The target was a DUF559 domain-containing protein from Brachybacterium.

Target sequence: MRSWPDRDPVAELELTLEHAGRCLPVRDAAILFESALNKGLLTWHVAQRIVSGLPSSRRRQLARVSPLAESGTETAVRWWLESLHVPVTPQVVVPGVGRVDLKLGQNWIIECDSVQFHDNPRQYHLDRARDLQQQARRYTVTRLTWEQVFLDWERTSELLLTILRRREHRRPLAS

Starting minibinder: MSKYEVIKELARFKGKLILLLIRDKKTKKIVYALLLKDPDGDLYVIKAETIEEMLEKVPEKYREFVKKVLRKKGLIK

Modelled complex:
Amino acid sequence: MRSWPDRDPVAELELTLEHAGRCLPVRDAAILFESALNKGLLTWHVAQRIVSGLPSSRRRQLARVSPLAESGTETAVRWWLESLHVPVTPQVVVPGVGRVDLKLGQNWIIECDSVQFHDNPRQYHLDRARDLQQQARRYTVTRLTWEQVFLDWERTSELLLTILRRREHRRPLAS
Amino acid sequence: MSKYEVIKELARFKGKLILLLIRDKKTKKIVYALLLKDPDGDLYVIKAETIEEMLEKVPEKYREFVKKVLRKKGLIK
């Protein structure tokens, strides 16, 4: 039994994730599982053990949690795209640009705001150089905030669907 | 097998916050357990005997967000 206060959160984390997997909307539960995996707070084996103890529909849905998502916004958008059978690749290294959160088709990058504020002047210049590189390579870049995904999802998803229906993400990149 | 059991979920917020009352199965002590995912992707698990203690353990930059959720649930004024 861990003493109080508990400096090793594993038992409380596992209990809370089991509750989330059983009781929360599946997207919200996935966000918590993926965050724990990404931060190394939970091993893959332990995550799958917790998932295996859930009701059958929950087991099937949560079997696809992944350690790759670096934000809950990224998890939520990816899970929604996958539910629509839209091919999406998380955490892609794009030549000349760097690692991006989500890539759809040939040219559509979705960056999910981690809300990390950059008040470092050097990092600010690197971010602007990256923006220009993406534009020069004719990538379409969508930057989504936490608020757009979690507080205004109906409108945000309608706009994303409008973009998807135009099939612009299938446009070949200029060589 | 967990040494705790969940008594009640007191609050939740969209994959970012879960607040539970949990009980140690051996000692029967009841505590709050807060799982908090911040916008930067960090994940906090906070145990506390009172809501006031819990709020002191929440990183200061997220304390007002947590308070807003708790007010909407009637857990603080």

Every structure and every effect on binding described here was computed rather than measured.

The first variant changed the binder's Ile18 to Leu, and it was predicted to be far better able to bind the target. On the binder's second strand, isoleucine had rested against target residues Thr16, Ala20, Leu24 and Leu32. Leucine traded Leu32 for His19, while the binder's Leu35 reached target Leu13 and its Leu43 reached target Ser35. The two side chains differ only in branching, so the gain probably came from a better fit to this largely nonpolar patch. This variant became the parent sequence.

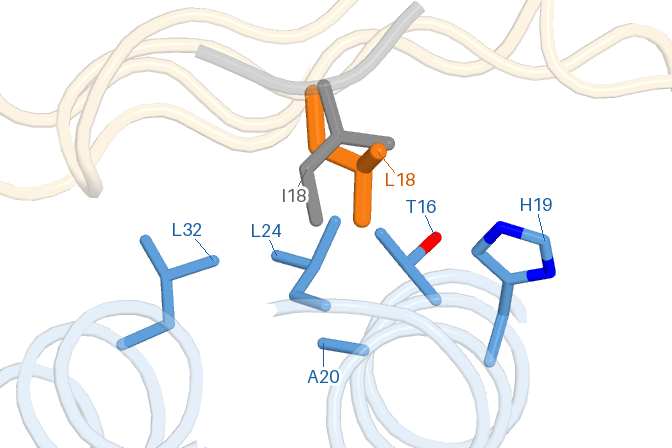
Ile18 to Leu, with the old side chain in gray, the new one in orange, and target residues Thr16, His19, Ala20, Leu24 and Leu32 in blue. Here and below, any dashes link polar atoms that lie close in one sampled model; some don't hold up in repeat predictions, and the text doesn't count them.

With Lys37 changed to Phe, on the third strand, the binder was a weaker predicted hit than the parent sequence. Lysine had lain against the target's Ile31 and Ser35 and made a hydrogen bond to the serine. The ring kept the packing and reached target Gly72, but gave up that bond, and the binder's Phe13 lost touch with target Trp146. Either loss may have mattered.

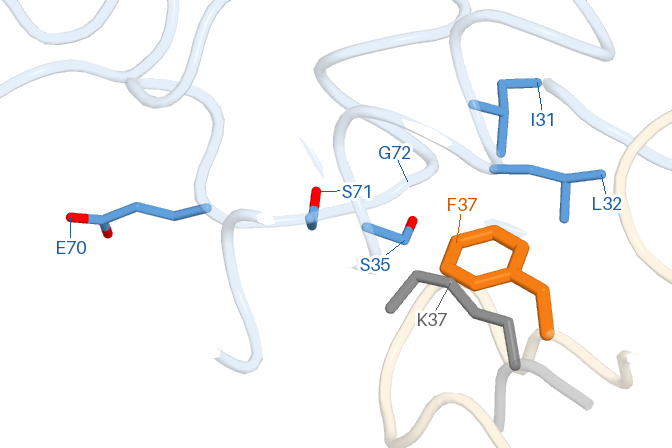
Lys37 to Phe, with target residues Ile31, Ser35 and Gly72.

Changing Gly15 to Arg was expected to lower binding sharply. This glycine, in the loop between the first two strands, had only grazed the target's Asp28, Ile31 and Leu32. The variant could not be placed reliably on the target, so its contacts were unknown. A plausible reading was that the turn needed glycine's flexibility, or had no room for a long side chain.

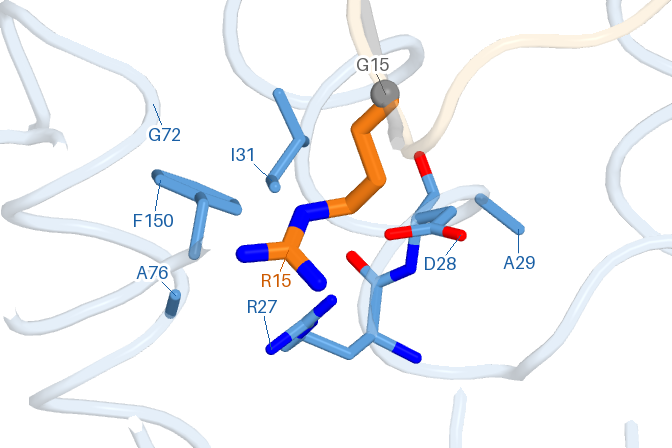
Gly15 to Arg, laid onto the parent's pose, with target residues Asp28, Ile31 and Phe150.

Substituting Pro39 to Asn left the design a weaker binder in the prediction. In the loop after the third strand, proline had leaned on target Val115, with a backbone hydrogen bond to target Ser114. Asparagine preserved the bond but lay against Ser114 instead of the valine, and the binder's Leu35 parted from target Leu13. The loss of nonpolar contact may have been the cost.

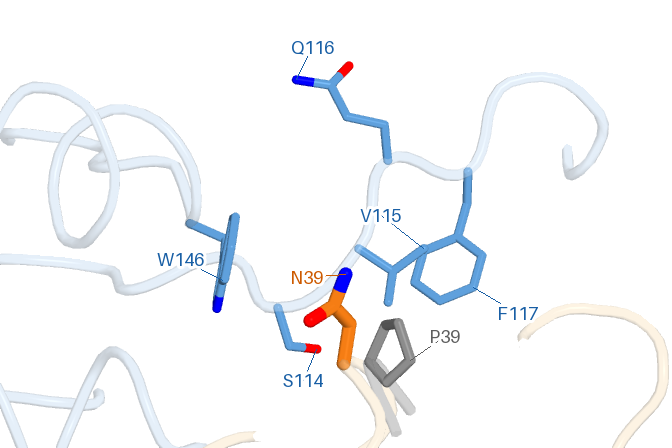
Pro39 to Asn, with target residues Ser114, Val115 and Trp146.

For the variant combining Leu20 to His with Leu43 to Ala, affinity was estimated to be far below that of the parent sequence. Leu20, on the second strand, had covered the target's Thr16 and His19, and Leu43, on the fourth, had met its Ser35, Ala36 and Leu41. No dependable complex emerged. Making one leucine polar and shortening the other probably removed hydrophobic packing, though their effects could not be separated.

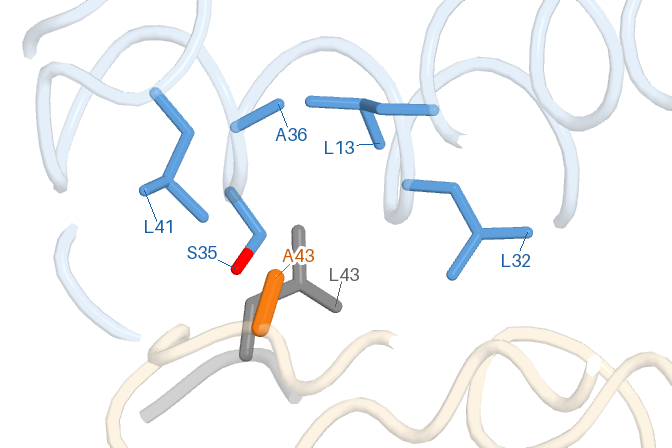
Leu43 to Ala, laid onto the parent's pose, with target residues Ser35, Ala36 and Leu41.

As for Pro39 to His, the binder was modelled to hold the target about as tightly as the parent sequence did. Histidine let go of target Ser114 and Val115 and settled against target Trp146, while the binder's Val45 picked up target Pro9. Contact between the rings may have offset what was lost. Proline stayed in the parent sequence.

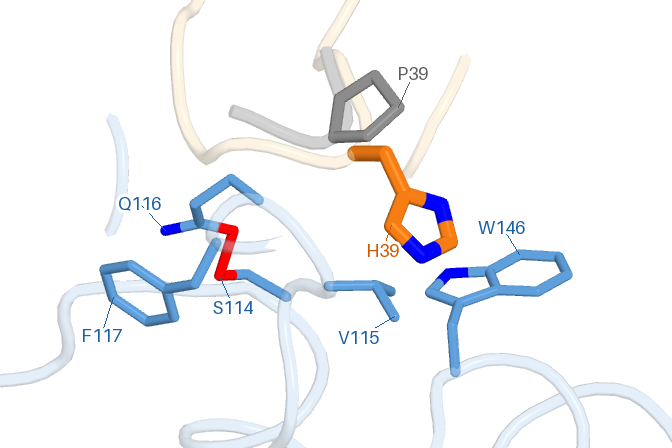
Pro39 to His, with target residues Ser114, Val115 and Trp146.

The Met1 to Gln variant was predicted to be about as able to bind as the parent sequence. Neither residue made a lasting contact with the target from the binder's amino terminus, which fitted the lack of an effect. The substitution was not kept.

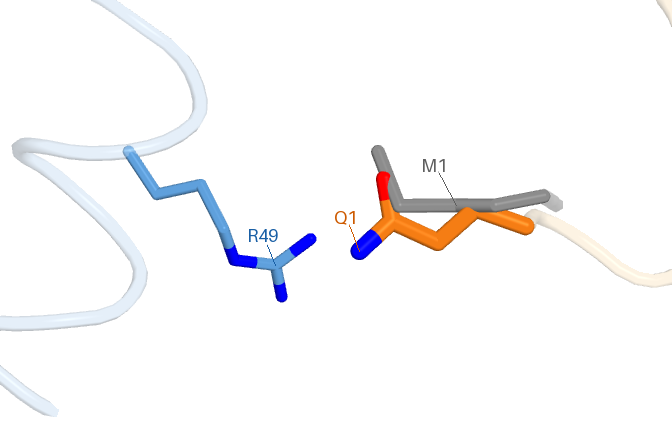
Met1 to Gln, with target residue Arg49.

With Pro39 changed to Trp, the computed result was a hit comparable to the parent sequence, which stayed in place. The large ring spread across the target's Val115, Trp146 and Phe150. However, the backbone hydrogen bond to target Ser114 disappeared, as did the contact between binder Phe13 and target Trp146. Extra packing at one position seemed to have been paid for elsewhere.

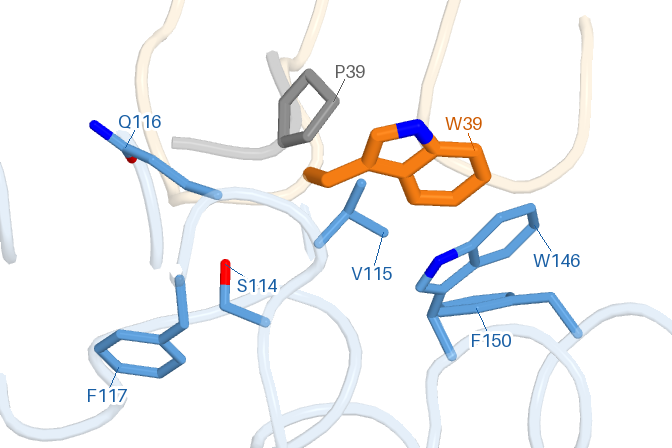
Pro39 to Trp, with target residues Val115, Trp146 and Phe150.

Introducing Leu20 to Tyr was predicted to reduce binding greatly. Leucine had sat against Thr16 and His19 on a target helix, and with tyrosine there was no trustworthy bound arrangement. Here position 20 was changed alone, and the result suggested that the space against this helix could not take a larger ring with a polar tip.

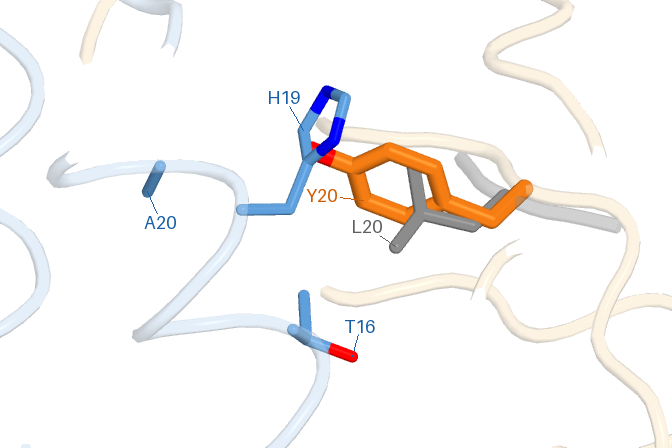
Leu20 to Tyr, laid onto the parent's pose, with target residues Thr16, His19 and Ala20.

Glu5 to Leu, on the first strand, left a much weaker predicted binder. The glutamate had only brushed target Leu15, and the variant's position on the target was uncertain. The contacts did not explain so large a loss.

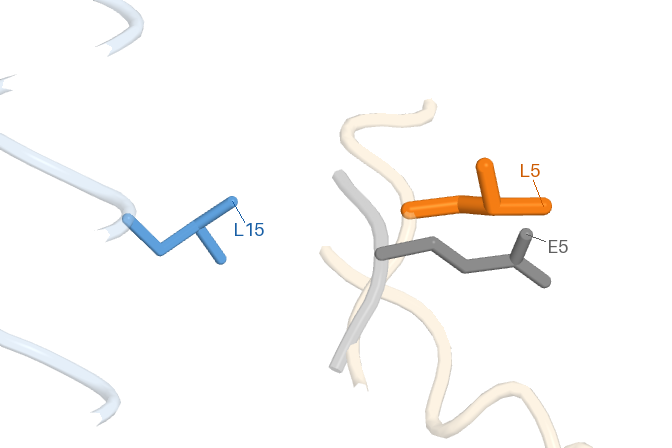
Glu5 to Leu, with target residue Leu15.

The Lys16 to Val variant's affinity was estimated to be higher than that of the parent sequence. From the second strand, lysine had touched target Trp146, whereas valine met both Trp146 and Phe150. Nearby, the binder's Phe13 shifted from target Trp146 to Leu151, and its Pro39 gained contact with Trp146. A compact, uncharged side chain probably suited this aromatic patch better than a long, charged one. Val16 joined Leu18 in the new parent sequence.

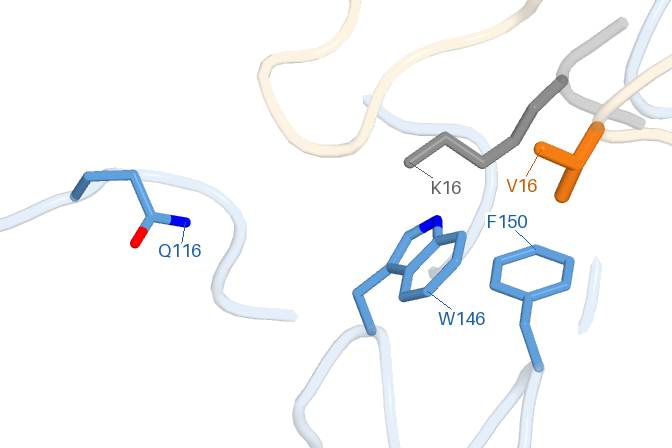
Lys16 to Val, with target residues Gln116, Trp146 and Phe150.

In the case of Leu18 to Tyr, the modelled binding was far looser. In the current parent, leucine nestled among the target's Thr16, His19, Ala20 and Leu24, and reached Leu32 as well. Tyrosine gave no convincing complex. Together with the earlier difference between isoleucine and leucine, this suggested a closely fitted site with little room for a phenol ring.

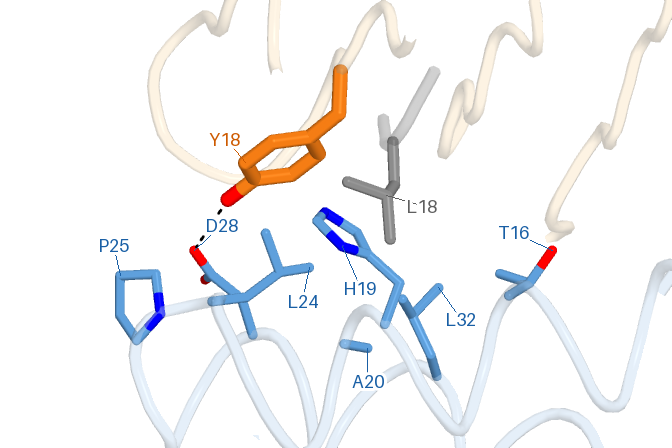
Leu18 to Tyr, with target residues Thr16, His19, Ala20, Leu24 and Leu32.

A variant carrying Glu9 to Tyr and Ile22 to Arg was predicted to be much less able to bind. Glu9, on the first strand, had made a hydrogen bond to target His19, and Ile22, on the second, had rested on target Leu15. No reliable placement was found for the variant. Disturbing the hydrogen bond, putting a charge beside a nonpolar leucine, or both could have been responsible.

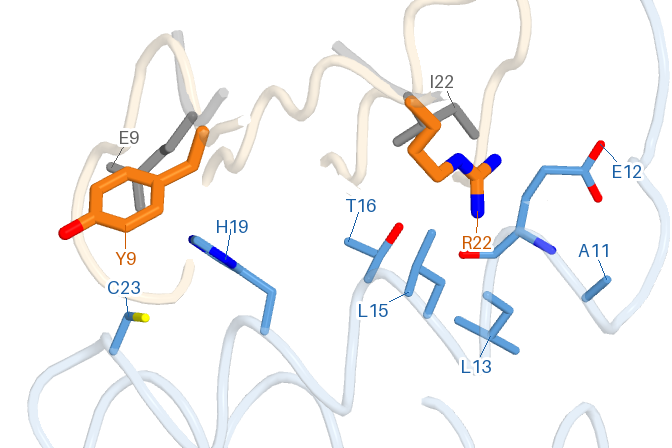
Glu9 to Tyr and Ile22 to Arg, laid onto the parent's pose, with target residues Leu15, Thr16 and His19.

The binder with Asp40 to Leu and Gly41 to Tyr was a weaker computed hit than the parent sequence. These positions lay where a loop entered the fourth strand. Residue 40 only skimmed the target near Ser114 in either form, and residue 41 kept its backbone hydrogen bond to target Lys39. The binder's Lys47 even gained a salt bridge to target Asp6. The contacts thus offered no clear cause, although neither larger side chain found substantial packing.

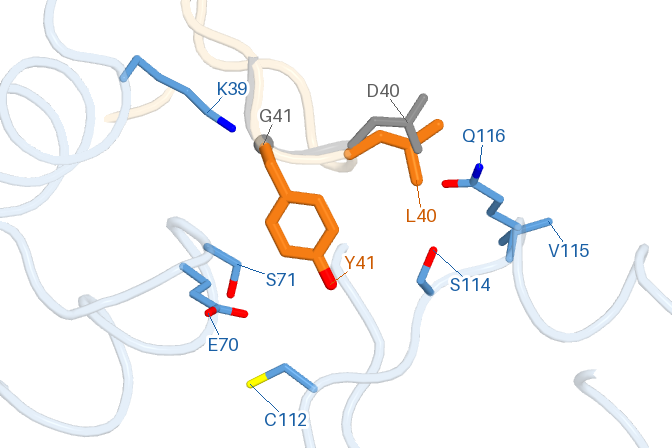
Asp40 to Leu and Gly41 to Tyr, with target residues Lys39, Ser114 and Val115.

Changing Val6 to Met, on the first strand, was expected to leave binding essentially intact. Methionine kept valine's contact with target Leu15 and extended to His19, but the salt bridge between binder Lys47 and target Glu12 was lost. Gain and loss may have cancelled, and valine was retained.

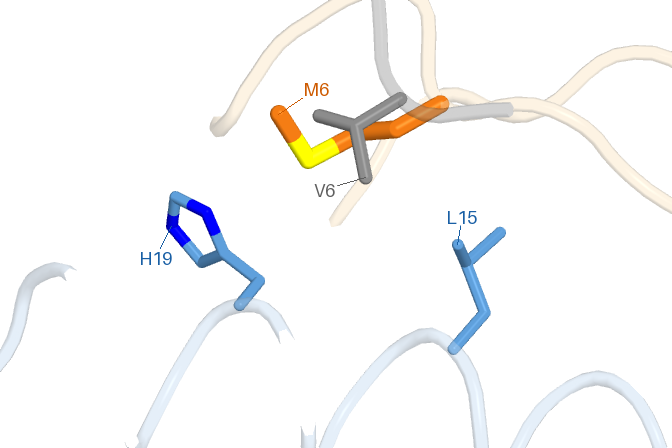
Val6 to Met, with target residues Leu15 and His19.

Val16 to Asn together with Lys37 to Val made a stronger predicted binder. Asparagine stayed against target Trp146 and Phe150 and added a hydrogen bond to the tryptophan. Val37 gave up lysine's hydrogen bond to target Ser35 but lay against both Ser35 and Ile31. The binder's Phe13 regained target Trp146, while its Gly41 lost the bond to target Lys39.

Neither substitution could be credited alone. Still, the hydrogen bond from position 37 appeared dispensable here, which hinted that phenylalanine's earlier trouble had involved its bulk. Both substitutions passed into the parent sequence.

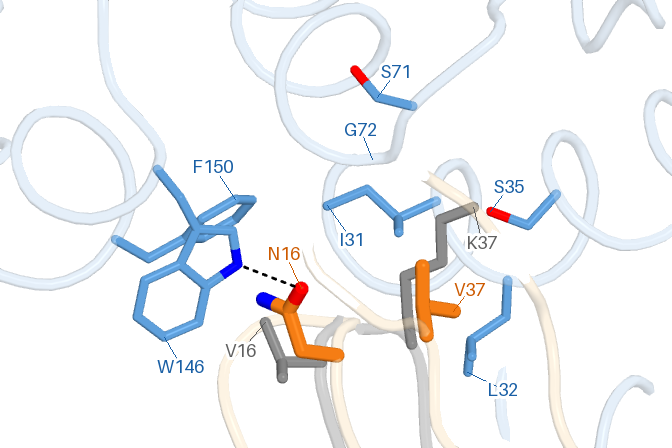
Val16 to Asn and Lys37 to Val, with target residues Ile31, Ser35, Trp146 and Phe150.

For Asp40 to Ser combined with Lys47 to Ser, the estimated affinity was close to that of the parent sequence. In this parent, Asp40 made a hydrogen bond to target Ser114, and Lys47, on the fourth strand, formed a salt bridge with target Glu12. Both were lost, but Ser47 made hydrogen bonds to target Arg7 and Glu12, and the binder's Lys3 and Tyr4 bonded to the target backbone at Asp6 and Asp8. One set of polar contacts apparently stood in for another, and the pair was not carried forward.

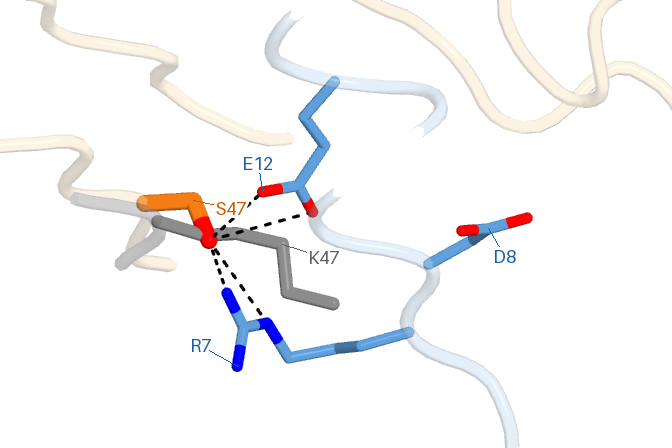
Lys47 to Ser, with target residues Arg7, Asp8 and Glu12.

As for Glu9 to Val paired with Leu43 to Arg, the binder was predicted to hold the target far more loosely, and no well-defined complex emerged. Valine's side chain could not replace the glutamate's hydrogen bond to target His19, and arginine brought a charge to where leucine had met target Ser35, Ala36 and Leu41. Either could have done the harm, since neither position had been changed alone.

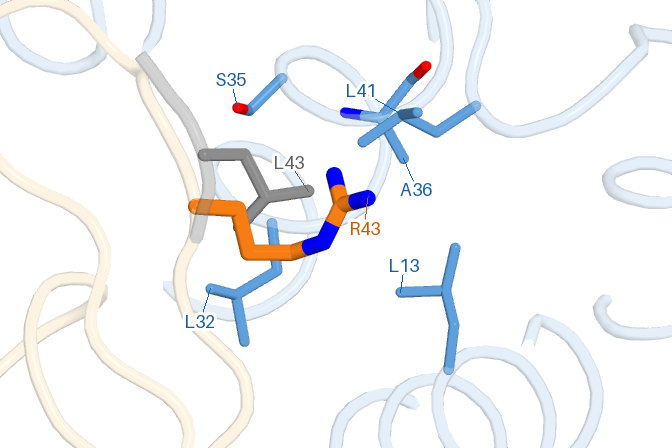
Leu43 to Arg, with target residues Ser35, Ala36 and Leu41.

The best design overall therefore differed from the start by Lys16 to Asn, Ile18 to Leu and Lys37 to Val. It was predicted to bind far better than the starting minibinder, with a confidently modelled interface.

Final sequence: MSKYEVIKELARFKGNLLLLLIRDKKTKKIVYALLLVDPDGDLYVIKAETIEEMLEKVPEKYREFVKKVLRKKGLIK

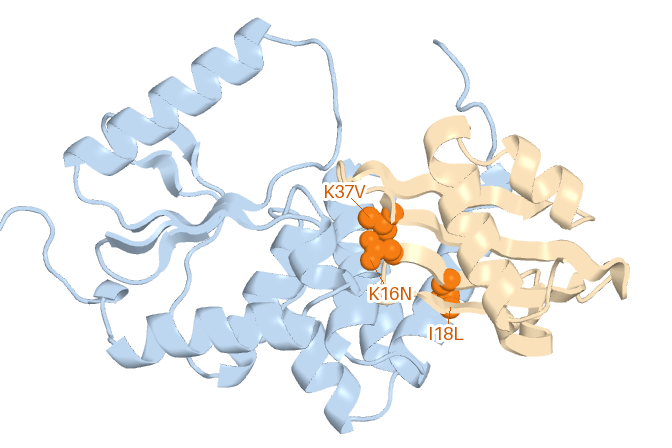
The whole final complex, with the target in pale blue, the binder in pale orange, and the side chains that differ from the start as orange spheres.

Taken together, the predictions favored a sheet of medium-sized aliphatic side chains laid against the target's helices. The clearest preference was for leucine at binder position 18, facing target Thr16, His19, Ala20, Leu24 and Leu32. The binder's Leu20, Ile22, Leu35 and Leu43 extended that surface, and its Glu9 supplied a hydrogen bond to target His19. Support for Glu9, Ile22 and Leu43 came only from paired substitutions, and Leu35 was never varied.

At the target's Trp146 and Phe150, the predictions favored a compact, uncharged residue at binder position 16, with the best result coming from asparagine there alongside valine at 37. Binder position 39 accepted the rings of proline, histidine and tryptophan about equally, but fared worse with asparagine. Positions 1 and 6 tolerated the substitutions tried, as did 40 and 47 when both became serine.

The predictions argued against tyrosine at binder positions 18 or 20, phenylalanine at 37, arginine in place of Gly15, leucine at 40 with tyrosine at 41 and, for unexplained reasons, leucine in place of Glu5. Variants that put polar or charged residues on the aliphatic face also fared poorly. What they favored against this target was a close fit from side chains of modest size.